Interviewer: A methionine on a strand of our target, the bacterial fertility inhibition FinO-like protein, lies against both a strand and a helix of an 89-residue minibinder.

The target sequence is: MPVVGKMEVIIKISEFPEDVKTITNNWKEFVVEADGKQITITAKPKMFNKIEQAKQQFPQWVAAINGKIGDMDEKGFSLVDASIQVFEKKPKPEAATQLAS

The starting binder is: GNYASWDIYQAFLEEDENGRYSASIYDEDEDELMRMTFELSSDSAFILQFFKDLIESKLESGKLSPERLAIFQKQYEKVSRLLEEVRNQ

Backbone model:
């Protein structure tokens, strides 16, 4: 397997971000919080729309987000120009039993 | 919340057969929430510090079972050693 000489970051969210901001060039910006740390995501409207569509289409979903690490500080870091892929998430085990009733 | 948020259940720092490192966190359902892969260099210090801070927050919470505490403590020691190594290069 070839060695990639740079850092790669993939994060996953299953919750729709509430305070989405529109920034320069109509890009979308939102924050993922992890125990007091923050990951700030910027993504083109087309990429962010995948999350909006997933929220409308699936009862449970996961968005896999990767991008280039940008600004970094004590609070966390940013993922710039994120690529987003969305998947339907299987129901939790107690909800995954089909035709039980 | 005003954000998408995680509740970190487990965290691991691992080295693969090619010498690359992986820092990962998982939720209570054992689904991967984050994976960072990297080579050790001065550039990876902030990733290691980010990972260390997340682990430290959990250790300081006072809410970990003995089993989870032991795992988080071990990962804290691993990341702390690597971070010191990177910063002393």
């Amino acid at each position: 397997m070839p060695v990639v000489g740079k850092m790669e970051v993939i994060i996953k969210i299953s919750e729709f971000p509430e305070d989405v901001k529109t920034i320069t060039n109509n890009w979308k910006e939102f924050v993922v919080e992890a125990d007091g740390k923050q990951i700030t995501i910027t993504a083109k409207p087309k990429m962010f729309n995948k999350i909006e569509q997933a929220k409308q289409q699936f009862p449970q979903w996961v968005a896999a987000i990767n991008g280039k690490i940008g600004d970094m500080d004590e609070k966390g870091f940013s993922l710039v120009d994120a690529s987003i892929q969305v998947f339907e998430k299987k129901p939790k085990p107690e909800a995954a039993t089909q035709l039980a009733s | 919340g005003n954000y998408a948020s995680w509740d970190i259940y487990q965290a691991f720092l691992e080295e693969d057969e090619n010498g690359r490192y992986s820092a990962s966190i998982y939720d209570e359902d054992e689904d991967e929430l984050m994976r960072m892969t990297f080579e050790l260099s001065s550039d990876s210090a902030f990733i290691l510090q980010f990972f260390k801070d997340l682990i430290e927050s959990k250790l300081e919470s006072g809410k970990l079972s003995p089993e989870r505490l032991a795992i988080f403590q071990k990962q804290y020691e691993k990341v702390s050693r690597l971070l010191e190594e990177v910063r002393n290069q």

How do they meet?

Designer: Every structure and binding effect here is computed rather than measured. The binder's third strand pairs with the target strand from Glu8 to Lys12. Its helix covers that methionine, target Met7, along with Ile39 and Phe77, and its N-terminal loop runs beside target Glu33. Each mutant is compared with the working design, the best so far.

Interviewer: After Tyr3 to His, does the binder bind more or less avidly?

Designer: Apparently neither; predicted binding looks unchanged. This loop tyrosine rests on target Val31 and Glu33, whereas histidine only grazes Glu15, Glu18 and Glu33. The packing seems dispensable, but with no gain, Tyr3 stays.

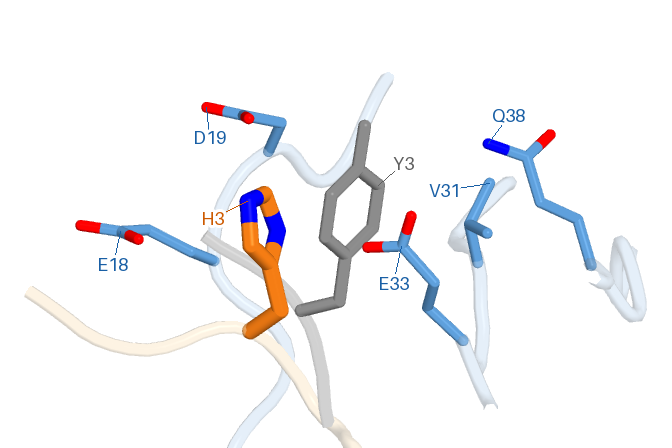
Tyr3 to His, with the old side chain gray, the new one orange, and target residues including Val31 and Glu33 blue. The close-ups each come from a single predicted structure, whose polar contacts are dashed; the text counts only contacts that most of the models share.

Interviewer: With Ala4 to Val, is binding tightened or loosened?

Designer: Tightened, by the look of the prediction. Alanine in this loop touches target Ile13 and forms a backbone hydrogen bond with Glu33. Valine keeps those, reaches target Glu15, Pro17 and Val32, and adds a backbone bond to Val31. Its branched side chain probably fills space that alanine leaves empty. Val4 joins the working design.

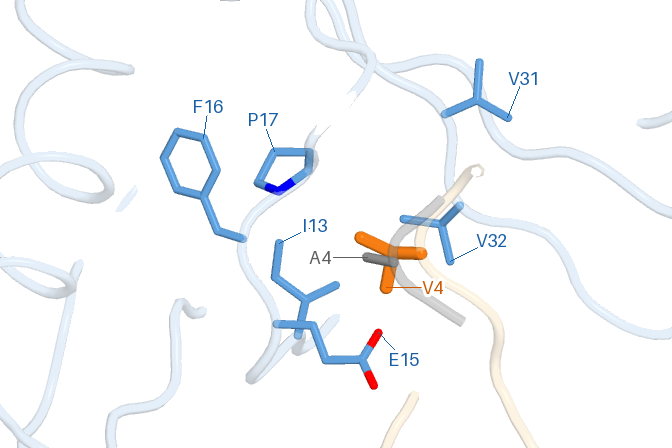
Ala4 to Val, beside target Ile13, Pro17 and Val32.

Interviewer: Explain how Ile47 to Val changes binding.

Designer: It leaves predicted binding as is. Both residues lean from the helix onto target Met7, so the extra carbon appears to add little. Ile47 remains.

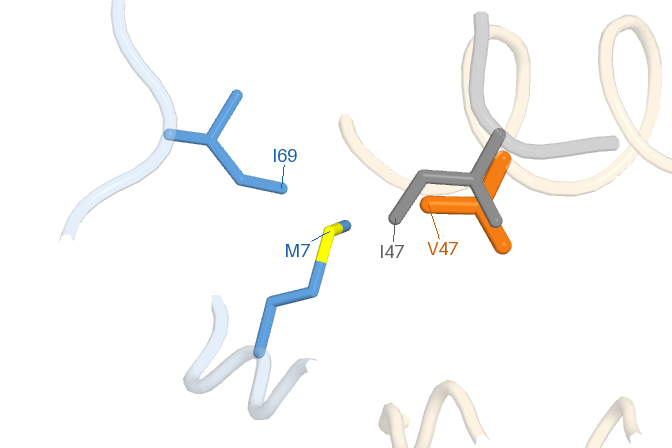
Ile47 to Val, near target Met7 and Ile69.

Interviewer: Is binding more or less avid after Met34 to Gln?

Designer: Far less avid, the prediction suggests. Methionine on the binder's third strand lies against target Ile11. The mutant cannot be placed reliably, so its contacts are unknown, but a polar amide would plausibly be costly to bury against that hydrocarbon surface. Met34 stays.

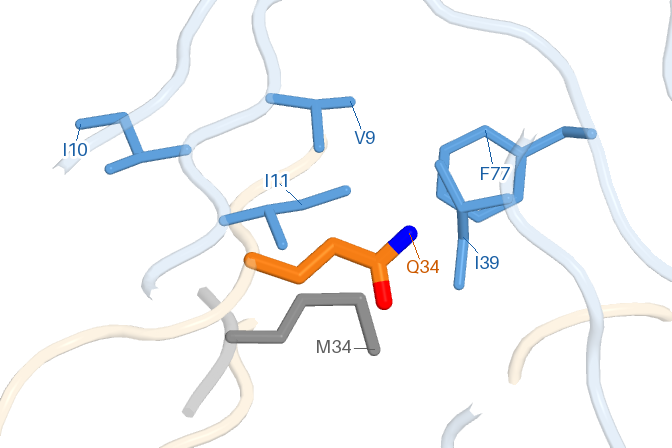
Met34 to Gln, with target Val9, Ile11 and Ile39.

Interviewer: Does Glu39 to Lys tighten or loosen binding?

Designer: Seemingly neither, as modelled. The loop glutamate just brushes target Lys6, and lysine finds no lasting partner. Binder Ser5 gains contact with target Glu33 without evident benefit, and Glu39 is retained.

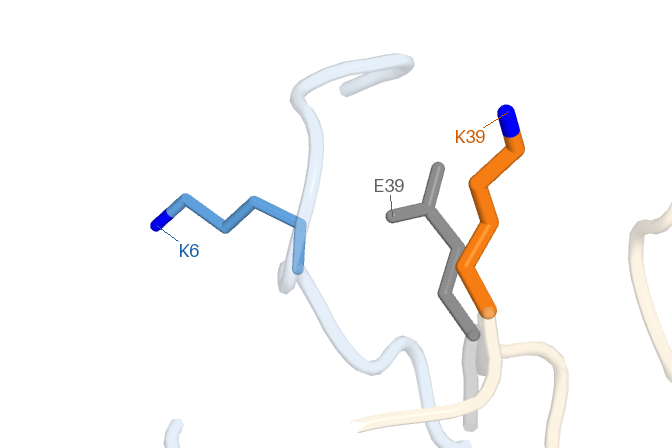
Glu39 to Lys, near target Lys6.

Interviewer: Briefly, what does Asp43 to Glu do?

Designer: It leaves computed binding about the same. Aspartate on the helix skims target Val3 and Met7. The longer glutamate settles against Met7, and binder Tyr3 picks up target Asp19, but added contact need not mean added affinity. The substitution is not kept.

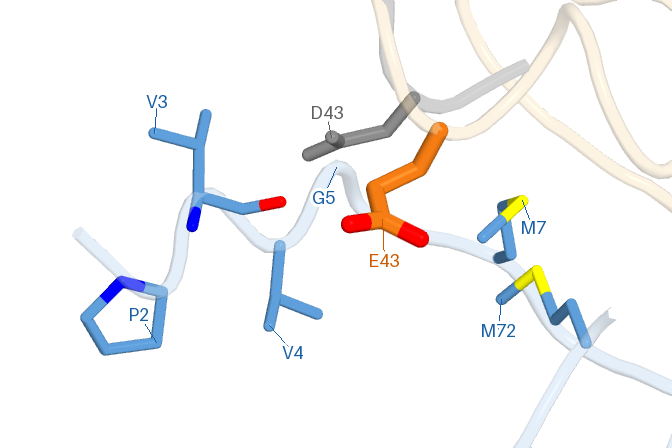
Asp43 to Glu, with target Val3, Met7 and Met72.

Interviewer: And after Asp43 to Ser, more avid or less?

Designer: Apparently neither, in the prediction. Serine gives up aspartate's faint contacts and makes no steady ones. Since longer and shorter side chains fare alike, this position probably contributes little. Asp43 stays.

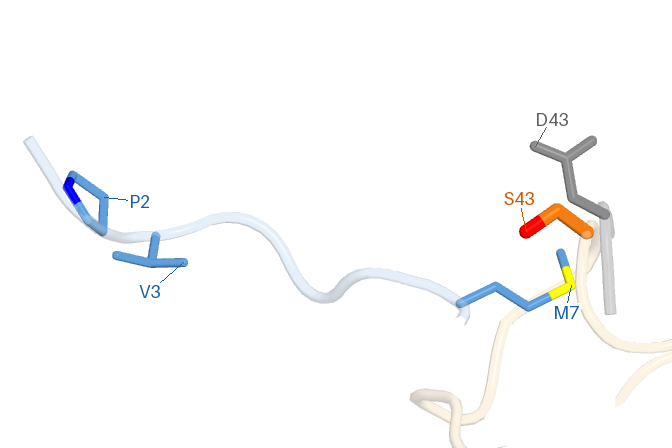
Asp43 to Ser, with target Pro2, Val3 and Met7.

Interviewer: With Leu33 to Glu, is binding tightened or loosened?

Designer: Loosened, by prediction. Either residue on this strand makes a backbone hydrogen bond with target Lys12, but in the mutant, binder Trp6 loses its own bond to the Lys12 backbone. No salt bridge forms with the lysine. Glutamate may unsettle the local structure, and Leu33 is kept.

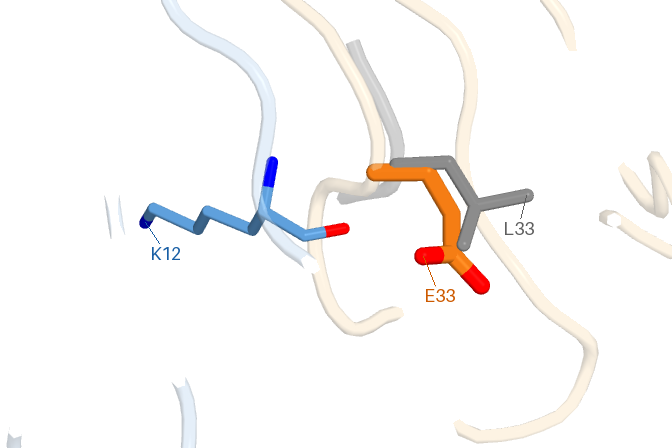
Leu33 to Glu, beside target Lys12.

Interviewer: How does Gly1 to Asp change binding?

Designer: It leaves modelled binding as is. Glycine hardly reaches target Asp19, and aspartate brings a like charge close to it. A mobile chain end can perhaps accommodate that repulsion. Gly1 remains.

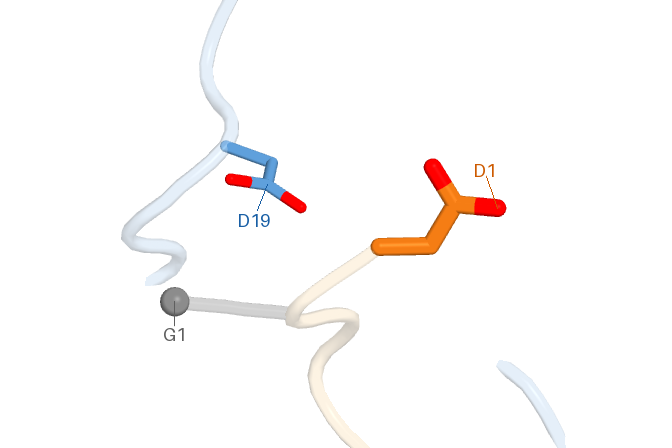
Gly1 to Asp near target Asp19, with the old binder laid onto the new pose.

Interviewer: After Val4 to Tyr, does the binder hold on more or less avidly?

Designer: Less avidly, it is predicted. Tyrosine retains valine's contacts with target Ile13, Glu15, Val32 and Glu33, and adds a hydrogen bond to the Ser14 backbone. But it loses target Pro17 and the backbone bond to Val31. The ring may be too bulky to sit where valine does, so Val4 stays.

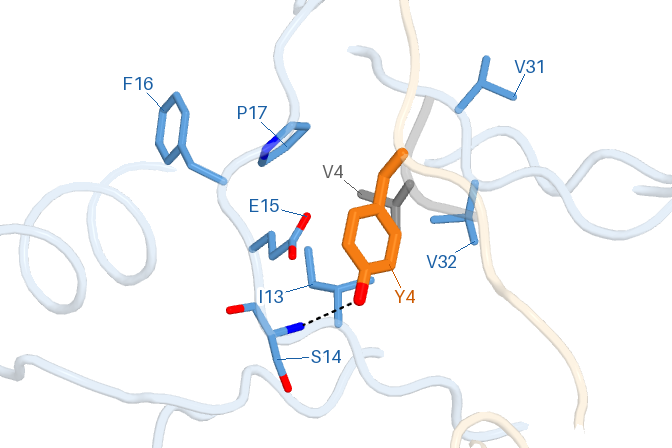
Val4 to Tyr, among target Ile13, Ser14 and Pro17.

Interviewer: Is binding tighter or looser with Val4 to Pro?

Designer: Seemingly neither, as computed. Proline loses target Val32 and, having no amide hydrogen, the Val31 bond, yet keeps Ile13, Glu15, Pro17 and the Glu33 bond. Binder Tyr3 and Ser5 gain contacts, while binder Asp31 and Ser57 lose theirs with target Lys89 and Asp35. Valine and proline both reach target Pro17, unlike alanine and tyrosine, which suggests that this compact fit matters. The working design keeps valine.

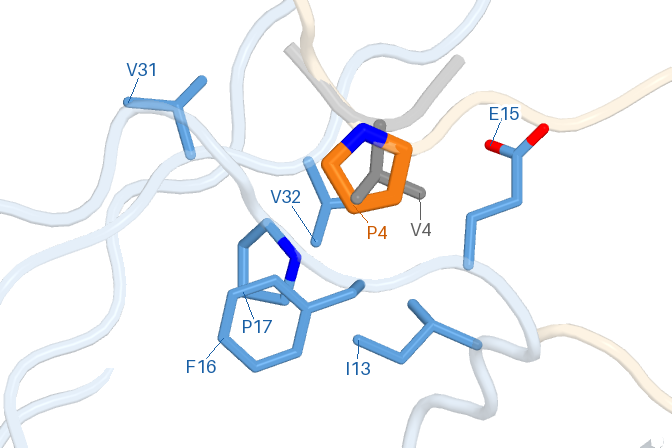
Val4 to Pro, among target Ile13, Glu15 and Pro17.

Interviewer: What does Met36 to Ser do?

Designer: It sharply erodes predicted binding. Methionine on the third strand covers target Val9, and the mutant has no dependable bound arrangement. Serine is presumably too short and polar to replace that cover. Met36 stays.

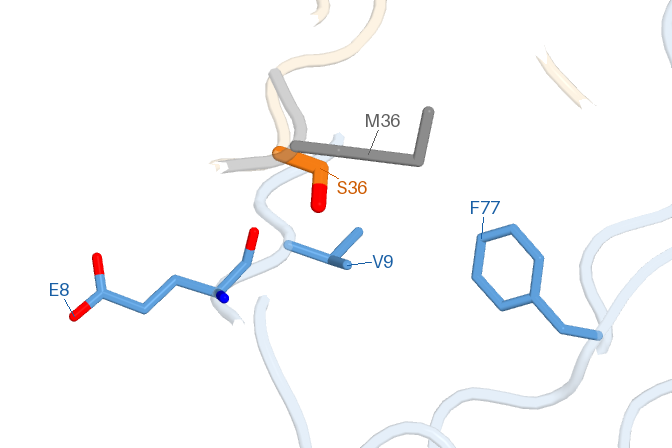
Met36 to Ser near target Glu8, Val9 and Phe77, with the mutant laid onto the earlier design's pose.

Interviewer: After Arg20 to Glu, is binding more or less avid?

Designer: Less avid, it seems from the prediction. Arginine reaches from the binder's second strand to hydrogen-bond with the backbone of target Lys6. Glutamate cannot donate that bond and holds no steady contact. Either the lost bond or the reversed charge could be responsible. Arg20 is retained.

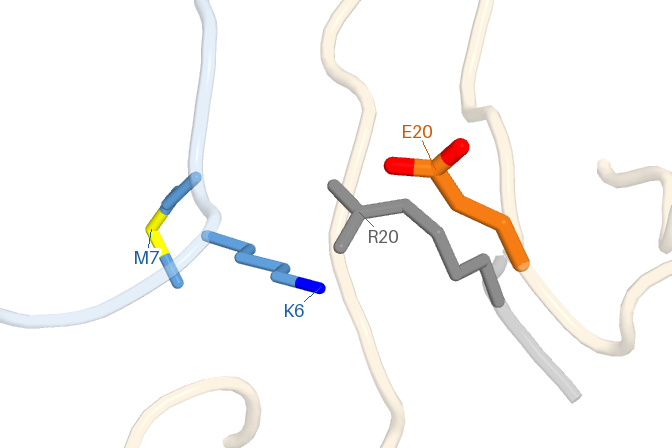
Arg20 to Glu, near target Lys6 and Met7.

Interviewer: Does Arg20 to Met tighten or loosen it?

Designer: Neither, by the look of the prediction. Methionine also lacks the hydrogen bond and merely grazes target Lys6. That points to negative charge as glutamate's likelier problem. Arg20 stays.

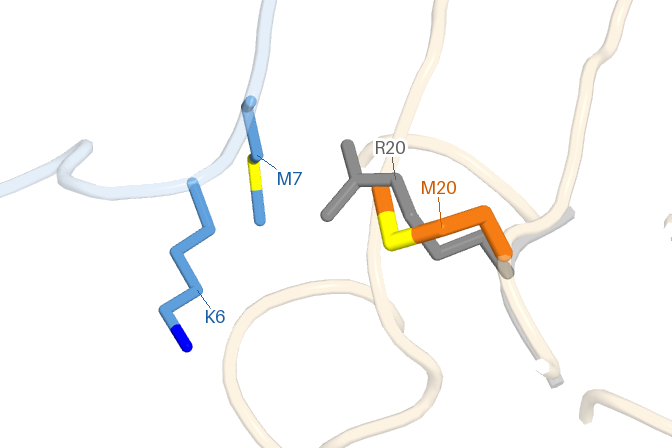
Arg20 to Met, near target Lys6 and Met7.

Interviewer: Explain briefly how Glu39 to Arg changes binding.

Designer: Expected binding stays as it is. Arginine, like glutamate, only brushes target Lys6. Together with the lysine mutant, this suggests a loop position indifferent to charge. Glu39 remains.

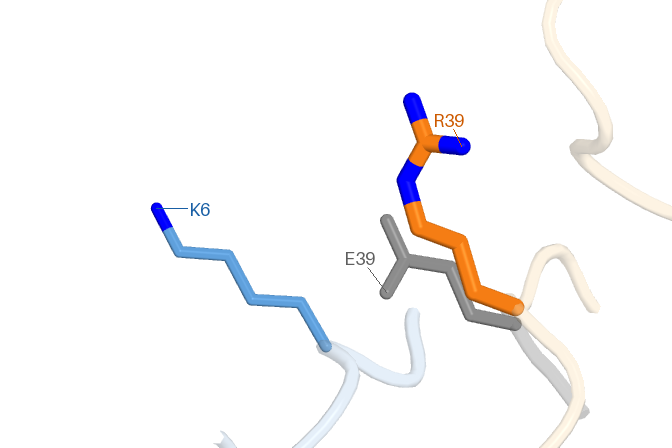
Glu39 to Arg, near target Lys6.

Interviewer: After Trp6 to Leu, does the binder bind more or less avidly?

Designer: More avidly, as modelled. Leucine preserves this loop residue's packing against target Ile11, Val32 and Ala34 and its backbone bond to Glu33. It gives up tryptophan's contact with target Ile39 and bond to Lys12. Elsewhere, binder Tyr3 gains target Asp19, binder Val4 loses target Val31 and Val32, and binder Asp31 loses its salt bridge to target Lys89. These contacts don't explain the improvement, though a smaller hydrophobic residue may seat more easily. Leu6 enters the working design.

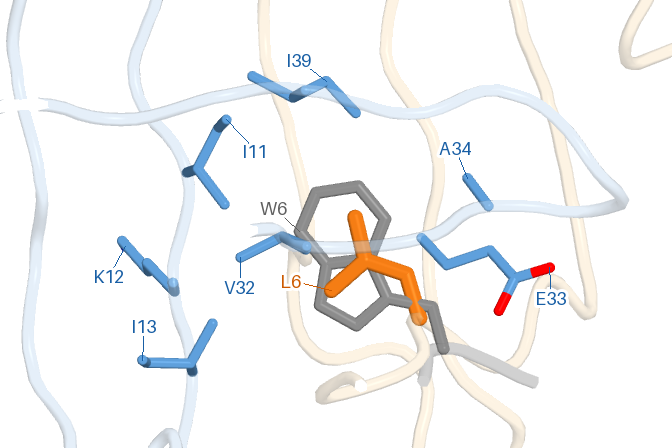
Trp6 to Leu, among target Ile11, Val32, Ala34 and Ile39.

Interviewer: With Leu54 to His, is binding tightened or loosened?

Designer: Loosened, going by the prediction. Leucine on the helix nestles against target Ala34 and Lys37. Histidine instead touches and hydrogen-bonds to target Asp35, which loses contact with binder Ser57, while binder Met34 gains target Ile39. The new polar bond apparently fails to repay the lost nonpolar packing. Leu54 stays.

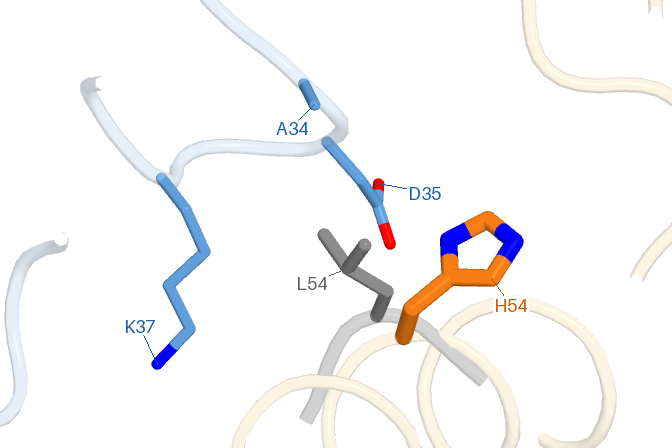
Leu54 to His, beside target Ala34, Asp35 and Lys37.

Interviewer: Which design comes out best overall?

Designer: The one carrying Ala4 to Val and Trp6 to Leu. It is predicted to bind far better than the start, with a confidently modelled interface.

Its sequence is: GNYVSLDIYQAFLEEDENGRYSASIYDEDEDELMRMTFELSSDSAFILQFFKDLIESKLESGKLSPERLAIFQKQYEKVSRLLEEVRNQ

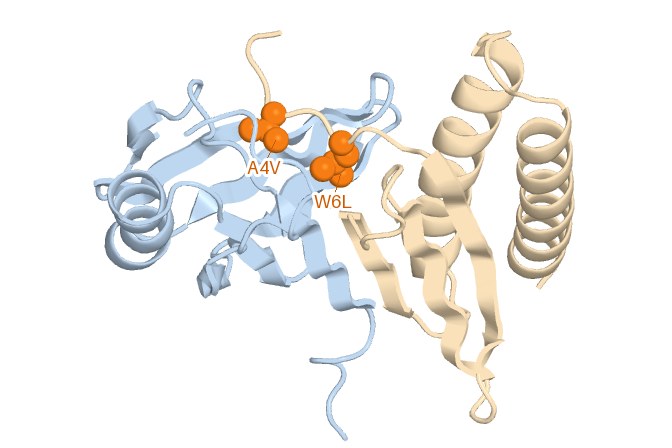
The final complex, with the target pale blue, the binder pale orange, and the substituted Val4 and Leu6 side chains as orange spheres.

Interviewer: So what does this target want from a binder?

Designer: The predictions favor a strand paired with target Glu8, Ile10 and Lys12, with long hydrophobic side chains at binder positions 34 and 36 covering target Val9 and Ile11. In the binder's loop, they favor a compact nonpolar residue at 4, valine or proline, against target Ile13 and Pro17, and leucine over tryptophan at 6.

On the helix, they favor leucine at 54 against target Ala34 and Lys37. Binder Phe50 also covers target Ile39 and Phe77, and binder Asp53 and Lys58 form salt bridges with target Lys37 and Asp35, though no mutant tests those.

Above all, the predictions argue against polar replacements at binder positions 34 and 36. They also disfavor glutamate at 20 or 33, tyrosine at 4 and histidine at 54. Positions 1, 3, 39, 43 and 47 tolerate the substitutions tried, but offer no predicted gain.